Biochemist: The target is archaeal ribonuclease P protein component 1.

Target sequence: MRKRDALMLYGGEVIGLKIKVTDSLDPTLIGREGWIVDESEKTLIMNVGERGEITVPKKGLRFTVEDFVDSHPSAAIISKLGRVEMDGNMLLHRHHSRLKKVDKIIYSKKGRKEV

Starting minibinder: SEREALERYVKALVLLLKKMKRQAEGKDEKEAATLQSVIDMLEAFLASGNITDDAFDETLDNMNEKQFWLLVRAYSIRNRFSSEEAMLAYVASN

Co-folded model of the target and the binder:
């Protein structure tokens, strides 16, 4: 992966991505699939459907990007790269001052087939 | 222009890296020094007179892993703001 592409991917917004956990320090999280709905310095919050939300530590995490909400800011780079697997360690300690933007994204596109 | 858009974006990253450096000083001096090295590389790029995508890619390629991931963090912070004014207010705050 080119460093310019990694910058755009890992420096981009992860809220509104649908992911599948491929590795974790907590093995019960491996294979979980859902939408990233929130982020803290050390965690992602995933909506996994009927069971609601789970907290996923970033440390030791690997995941694939399976889908994204309409008009997601990273749609172009994800589409360019095709199959994207991300290292959750690279997302550590980045969360700051974004609740306004996050709230809008989360509630406008929680899943597919929204009208 | 594309040159002006790139220049403006890199200048914003420099401001954010400088804020990150101020936050690291007195707490993690190795990180503060690494942040300064990234600032120096970006300021050299801006001063080069060759503000192109290819020159920016070369600047990134010359970064080591620690330098690059601090830049990624600054990039992620820039993308959290809906306006440049909001970002500048954040940079100006302690």
């Amino acid at each position: 992966m080119r460093k310019r592409d990694a910058l755009m991917l890992y420096g981009g917004e992860v809220i509104g991505l649908k992911i599948k956990v491929t590795d974790s320090l907590d093995p019960t999280l491996i294979g979980r699939e859902g939408w990233i709905v929130d982020e803290s310095e050390k965690t992602l919050i995933m909506n996994v459907g009927e069971r609601g939300e789970i907290t996923v530590p970033k440390k030791g995490l690997r995941f694939t990007v399976e889908d994204f909400v309409d008009s997601h800011p990273s749609a172009a780079i994800i589409s360019k790269l095709g199959r994207v697997e991300m290292d959750g360690n690279m997302l550590l300690h980045r969360h700051h001052s974004r609740l306004k933007k996050v709230d809008k994204i989360i509630y406008s596109k929680k899943g597919r087939k929204e009208v | 222009s594309e040159r002006e858009a790139l220049e403006r974006y890199v200048k914003a990253l420099v401001l954010l890296l400088k804020k990150m450096k101020r936050q690291a000083e007195g707490k993690d001096e190795k990180e503060a020094a690494t942040l300064q090295s990234v600032i120096d590389m970006l300021e050299a790029f801006l001063a080069s007179g060759n503000i192109t995508d290819d020159a920016f890619d070369e600047t990134l390629d010359n970064m080591n892993e620690k330098q690059f991931w601090l830049l990624v963090r600054a990039y992620s912070i820039r993308n959290r703001f809906s306006s440049e004014e909001a970002m500048l207010a954040y940079v100006a705050s302690n």

Structural biologist: Every structure here is predicted, and every verdict on binding is computed from those structures rather than measured.

Biochemist: What does F56W/N79D do in the binder?

Structural biologist: It ranks higher than the start, and both swaps carry forward. On helix 3, W56 keeps phenylalanine's contact with target R4 but loses the one with L7. On helix 4, N79 hydrogen-bonds to the target backbone at G11, whereas D79 does so at E13. A carboxylate is a good acceptor for a backbone NH, but either swap could account for the gain.

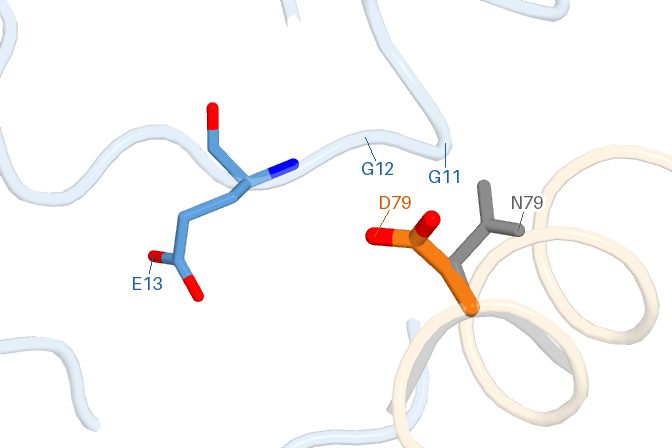
N79D beside target G11, G12 and E13, with the old side chain gray, the new one orange and target residues blue. Each close-up shows one of several predicted models, with close polar atoms joined by dashes; only those that persist from model to model count as bonds in the text.

Biochemist: And adding D61N/L71F to that?

Structural biologist: Predicted affinity decreases sharply, so neither stays. The backbone of N61 gains a hydrogen bond to target K3, and F71 meets target L7 just as leucine does. However, binder W56, L60 and W69 no longer nestle against target R4, K3 and H93, respectively. The larger ring may unsettle its neighbours, though its effect isn't isolated.

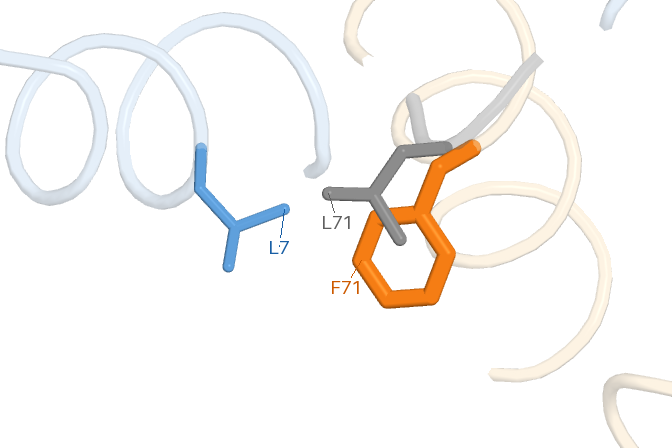
L71F beside target L7.

Biochemist: How about F68I/D79N?

Structural biologist: That variant ranks far lower and is dropped. F68, on helix 4, spans target K3, A6, L7 and M90, while isoleucine reaches only K3. N79 returns to bonding with the target's G11 backbone. A short, branched side chain probably covers that largely nonpolar patch poorly, but undoing D79 may cost something too.

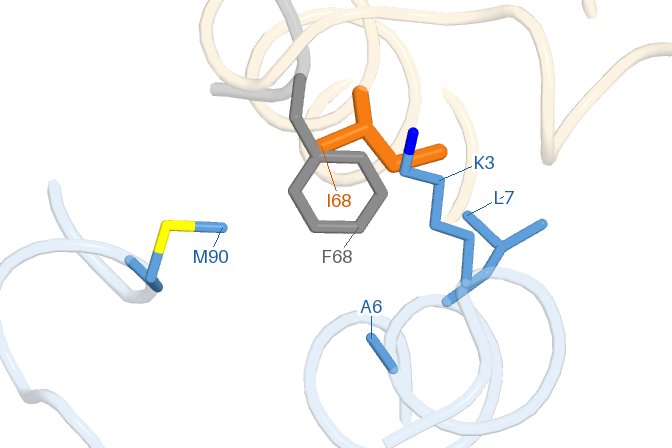
F68I with target K3, A6, L7 and M90.

Biochemist: What happens with D57E/S76A?

Structural biologist: It is predicted to bind worse, so D57 and S76 remain. Glutamate on helix 3 preserves the salt bridges to target R2 and R4. Alanine on helix 4 still touches target G11 and R94, but lacks the hydroxyl that bonds to the H95 backbone. That missing bond is a plausible cause, as is a less comfortable fit for the longer acid.

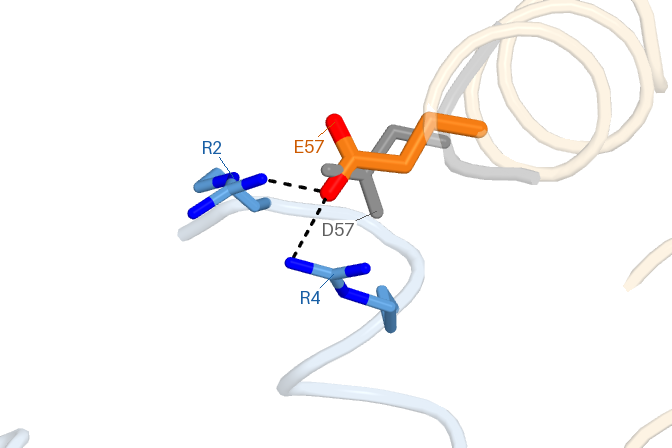
D57E with target R2 and R4.

Biochemist: And Y75K alone?

Structural biologist: Predicted affinity is about the same, and the swap isn't adopted. Like tyrosine, lysine at this helix 4 position lies against target L7, M8 and G11, and it adds a hydrogen bond to the G11 backbone. Its long hydrocarbon stem seems able to stand in for the ring, while gains and losses elsewhere may cancel.

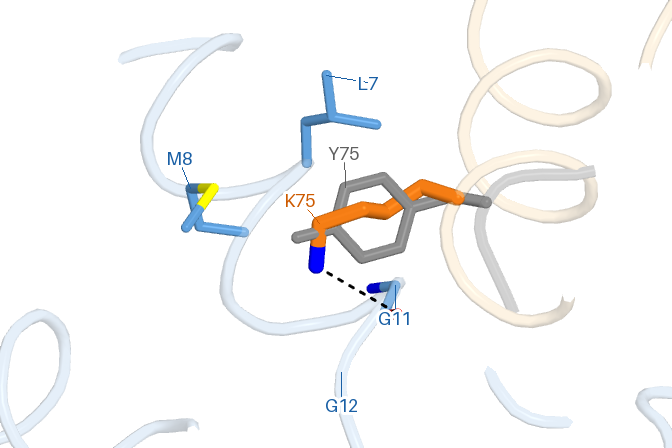
Y75K alongside target L7, M8, G11 and G12.

Biochemist: Where does F68Q/Y90D land?

Structural biologist: It ranks far lower than the best design so far and is discarded. Before the swaps, F68 covers the patch around target L7, and Y90, on helix 5, touches target L99. The variant can't be placed reliably on the target, so its contacts are unknown. Polar or charged replacements presumably suit those greasy partners less well than aromatic rings.

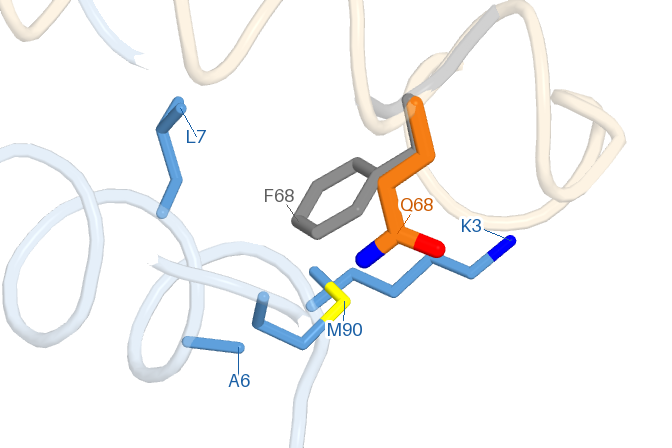
F68Q laid onto the earlier design's pose, with target K3, A6, L7 and M90.

Biochemist: What about D57N/L71Q?

Structural biologist: Predicted affinity is much lower, and neither is kept. N57 still rests against target R4, but without a charge it loses the salt bridges to R2 and R4. Q71 remains against target L7, now offering a polar amide to a hydrophobic side chain. Both look like poorer chemical matches, and their costs can't be separated.

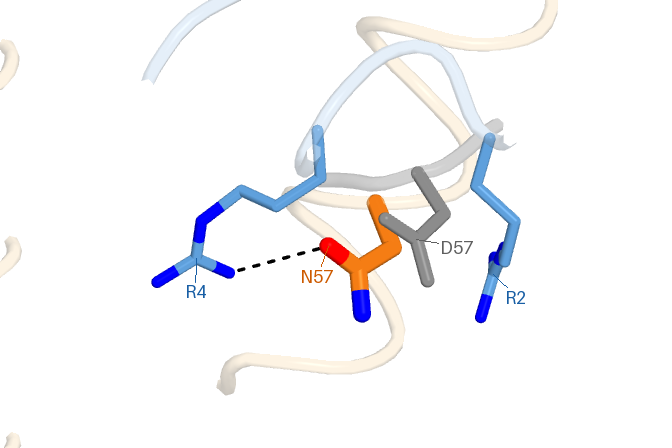
D57N near target R2 and R4.

Biochemist: How does F68M fare by itself?

Structural biologist: It is predicted to bind worse, so phenylalanine stays. Methionine retains contact with target K3 but gives up A6, L7 and M90. As a lone swap, it ties the loss to position 68. Being hydrophobic apparently isn't enough there, and the broad, rigid ring probably bridges the patch in a way a flexible chain doesn't.

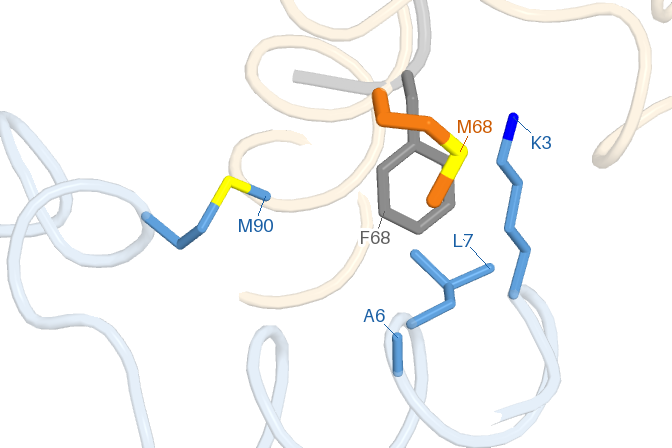
F68M with target K3, A6, L7 and M90.

Biochemist: And L60A/R80K?

Structural biologist: This pair ranks much lower and is set aside. On helix 3, alanine keeps the backbone hydrogen bond to target K3 but no longer reaches R4, and binder D57 loses its salt bridge to that arginine. On helix 4, K80 still touches target L99 but lacks R80's hydrogen bonds to target H95 and H96. The interface thins in separate places, and either could matter.

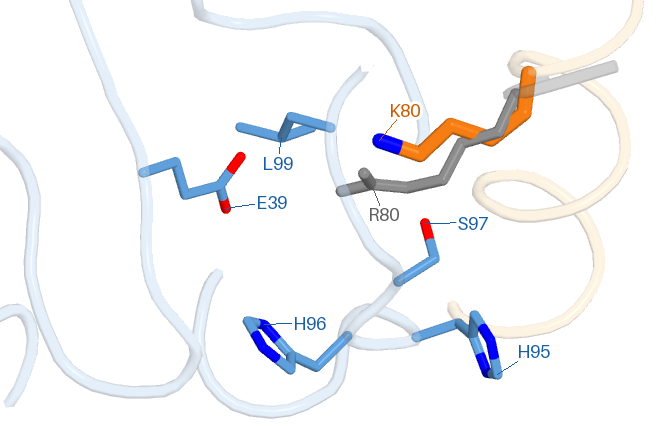
R80K with target E39, H95, H96, S97 and L99.

Biochemist: How does Y75V/S76K do?

Structural biologist: Predicted affinity decreases, so it is dropped. The smaller valine keeps target L7 and G11 but loses M8. K76 forms a salt bridge with target E39 and touches H93, giving up the R94 contact and the bond to the H95 backbone. The binder also shifts, so the new ion pair may come at the expense of the wider fit.

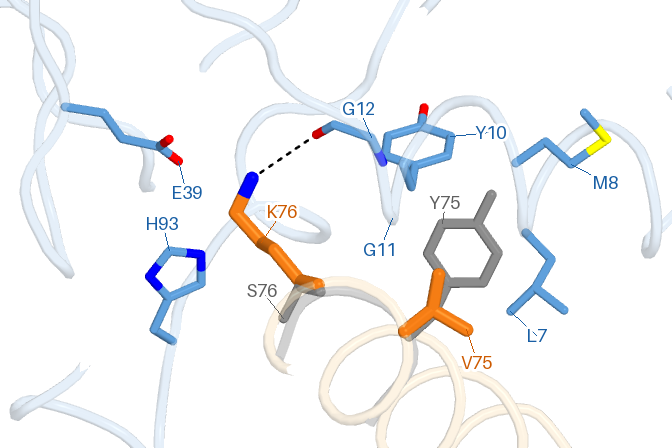
Y75V/S76K with target L7, M8, G11, E39 and H93.

Biochemist: What does R80Y do on its own?

Structural biologist: The ranking hardly moves, and R80 is retained. Tyrosine exchanges the contacts with target H95, H96 and L99 for a hydrogen bond to the S97 backbone and a contact with K104. Arginine therefore seems replaceable here. That casts some suspicion on the alanine in L60A/R80K, although tyrosine finds new partners that lysine doesn't.

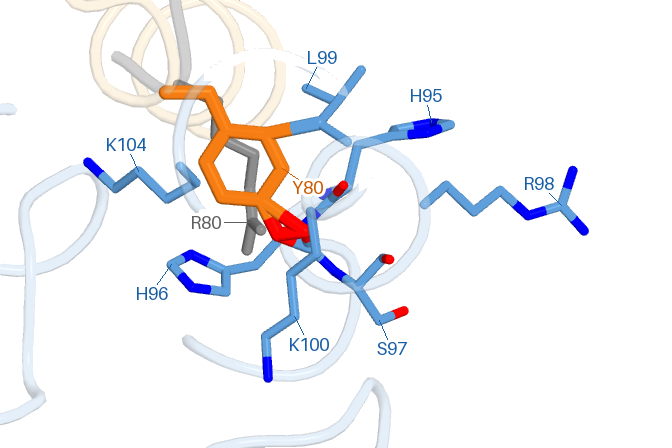
R80Y with target H95, H96, S97, L99 and K104.

Biochemist: What about Y75K/S76W?

Structural biologist: It is predicted to bind better and becomes the best design so far. K75 covers target L7, M8 and G11 and bonds to the G11 backbone. W76 lies against target G11, R94 and H95, trading serine's bond to H95 for a backbone-to-backbone bond with G11. Since Y75K alone is neutral, the gain points to tryptophan's broad surface, at least with lysine beside it.

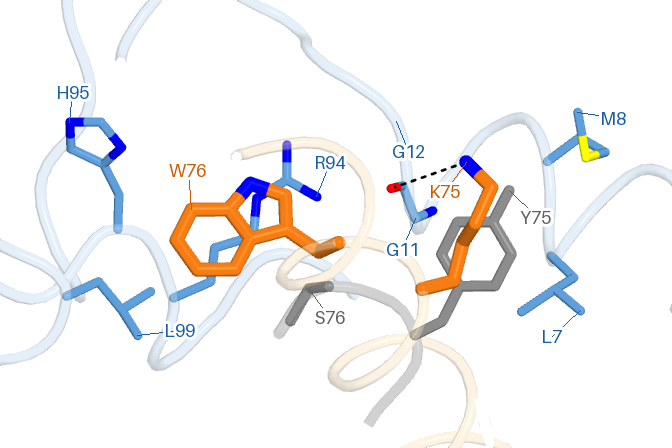
Y75K/S76W with target L7, M8, G11, R94, H95 and L99.

Biochemist: And W56F/W76S from there?

Structural biologist: It ranks lower, so both tryptophans stay. F56 regains target L7, but S76 loses the ring's contact with target H95, and binder D57 sits less snugly against target R4. This fits a benefit from W76, without separating out position 56.

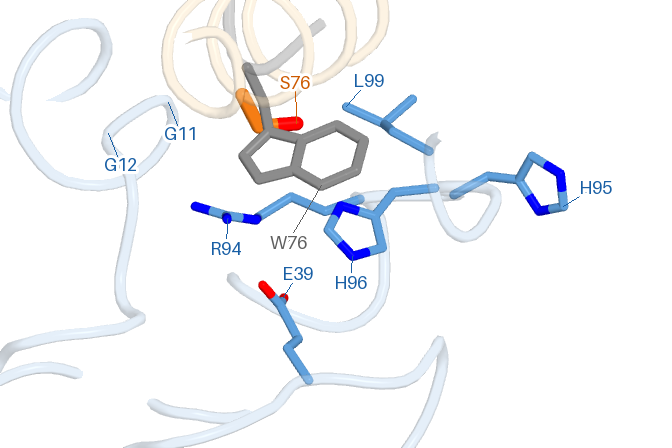
W76S with target G11, R94, H95 and L99.

Biochemist: How does D61E/M63F compare?

Structural biologist: Predicted affinity is essentially unchanged, and neither is adopted. E61 touches target K3 and bonds to its backbone, where aspartate only grazes it. Loop residue 63 bonds to K3 through its own backbone, which phenylalanine can do equally well. Lost contacts at binder L60 and K75 may offset the additions.

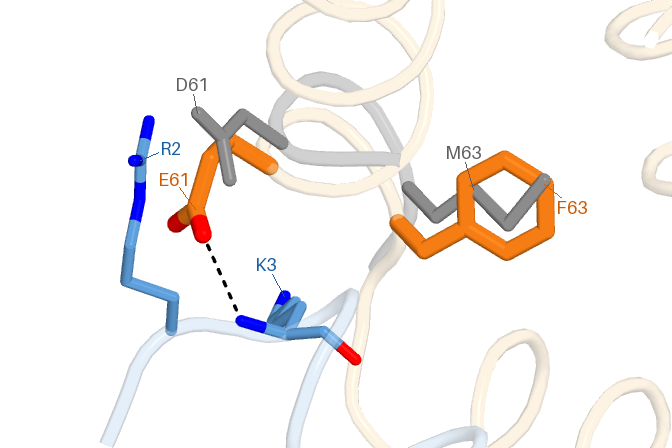
D61E/M63F near target R2 and K3.

Biochemist: What does W69Y do?

Structural biologist: Predicted affinity increases, and the swap carries forward. Either ring on helix 4 touches target M90, but tyrosine adds a hydrogen bond to the target's L92 backbone. Its hydroxyl probably supplies a polar anchor while the ring preserves the nonpolar contact.

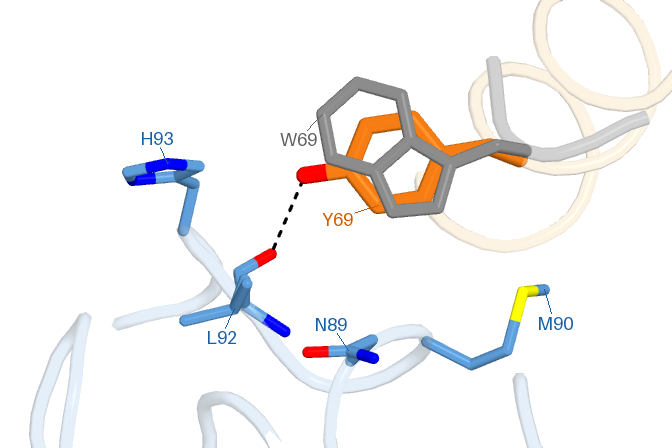
W69Y with target N89, M90, L92 and H93.

Biochemist: And D53L/D79N?

Structural biologist: It ranks about level, leaving the best design so far unchanged. L53, on helix 3, stays against target R4 but loses the salt bridge. D79 by now only skims target G11 and G12, whereas N79 bonds to the G11 backbone as binder K75 and W76 lose their bonds there. Neither aspartate looks essential, though opposing effects could be cancelling.

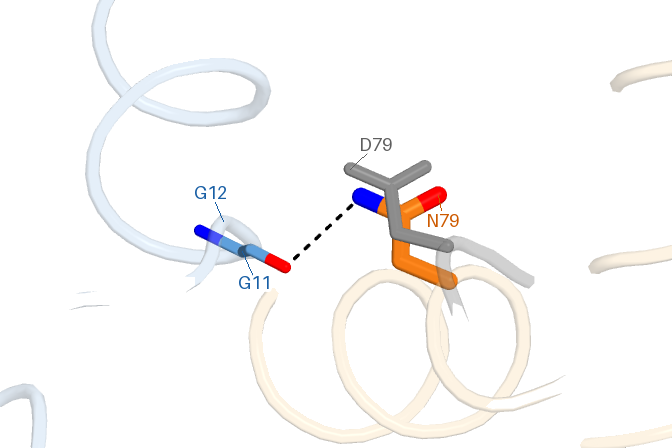
D79N beside target G11 and G12.

Biochemist: What happens with F68V/R73E?

Structural biologist: It is predicted to bind far worse and is rejected. R73, on helix 4, makes only glancing contact with target L92 and H93, while E73 gains a salt bridge to target R98. Valine, however, keeps only target K3 from F68's patch. That echoes isoleucine and methionine, making the lost ring the likelier cause, though R73E isn't isolated.

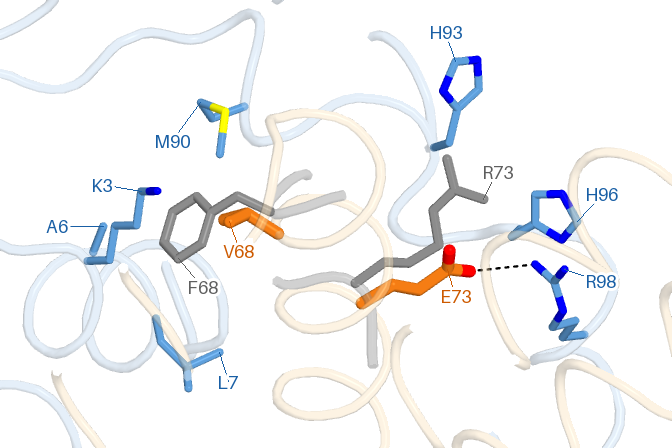
F68V/R73E with target K3, A6, L7, M90, H93 and R98.

Biochemist: Which design is best overall?

Structural biologist: The one carrying F56W/W69Y/Y75K/S76W/N79D. It ranks far higher than the start, and its interface is predicted with confidence.

Final sequence: SEREALERYVKALVLLLKKMKRQAEGKDEKEAATLQSVIDMLEAFLASGNITDDAWDETLDNMNEKQFYLLVRAKWIRDRFSSEEAMLAYVASN

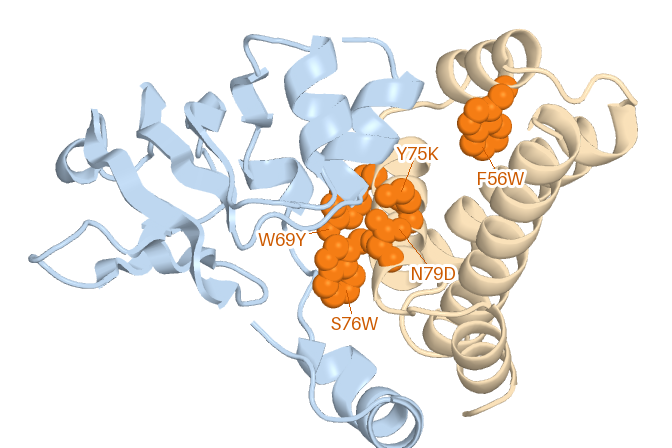
The final complex, with the target pale blue, the binder pale orange and side chains that differ from the start as orange spheres.

Biochemist: So what does this target want from a binder?

Structural biologist: The predictions favor an acid at binder position 57 facing target R2 and R4, with W56 and L60 also against R4. On helix 4, they favor phenylalanine at 68 across target K3, A6, L7 and M90, with nonpolar L71 and V72 beside it. Tyrosine suits 69, where it touches target M90 and bonds to the L92 backbone. Tryptophan suits 76, alongside K75, covering target G11, R94, H95 and L99. Binder positions 53, 61, 63, 75, 79 and 80 tolerate some variation.

The clearest thing to avoid is replacing F68, since every variant that does so ranks lower. Neutralizing D57, shrinking L60 and making L71 polar or bulkier also look risky, though that evidence comes from paired swaps. New salt bridges don't rescue predicted affinity in the variants that give up nonpolar contact.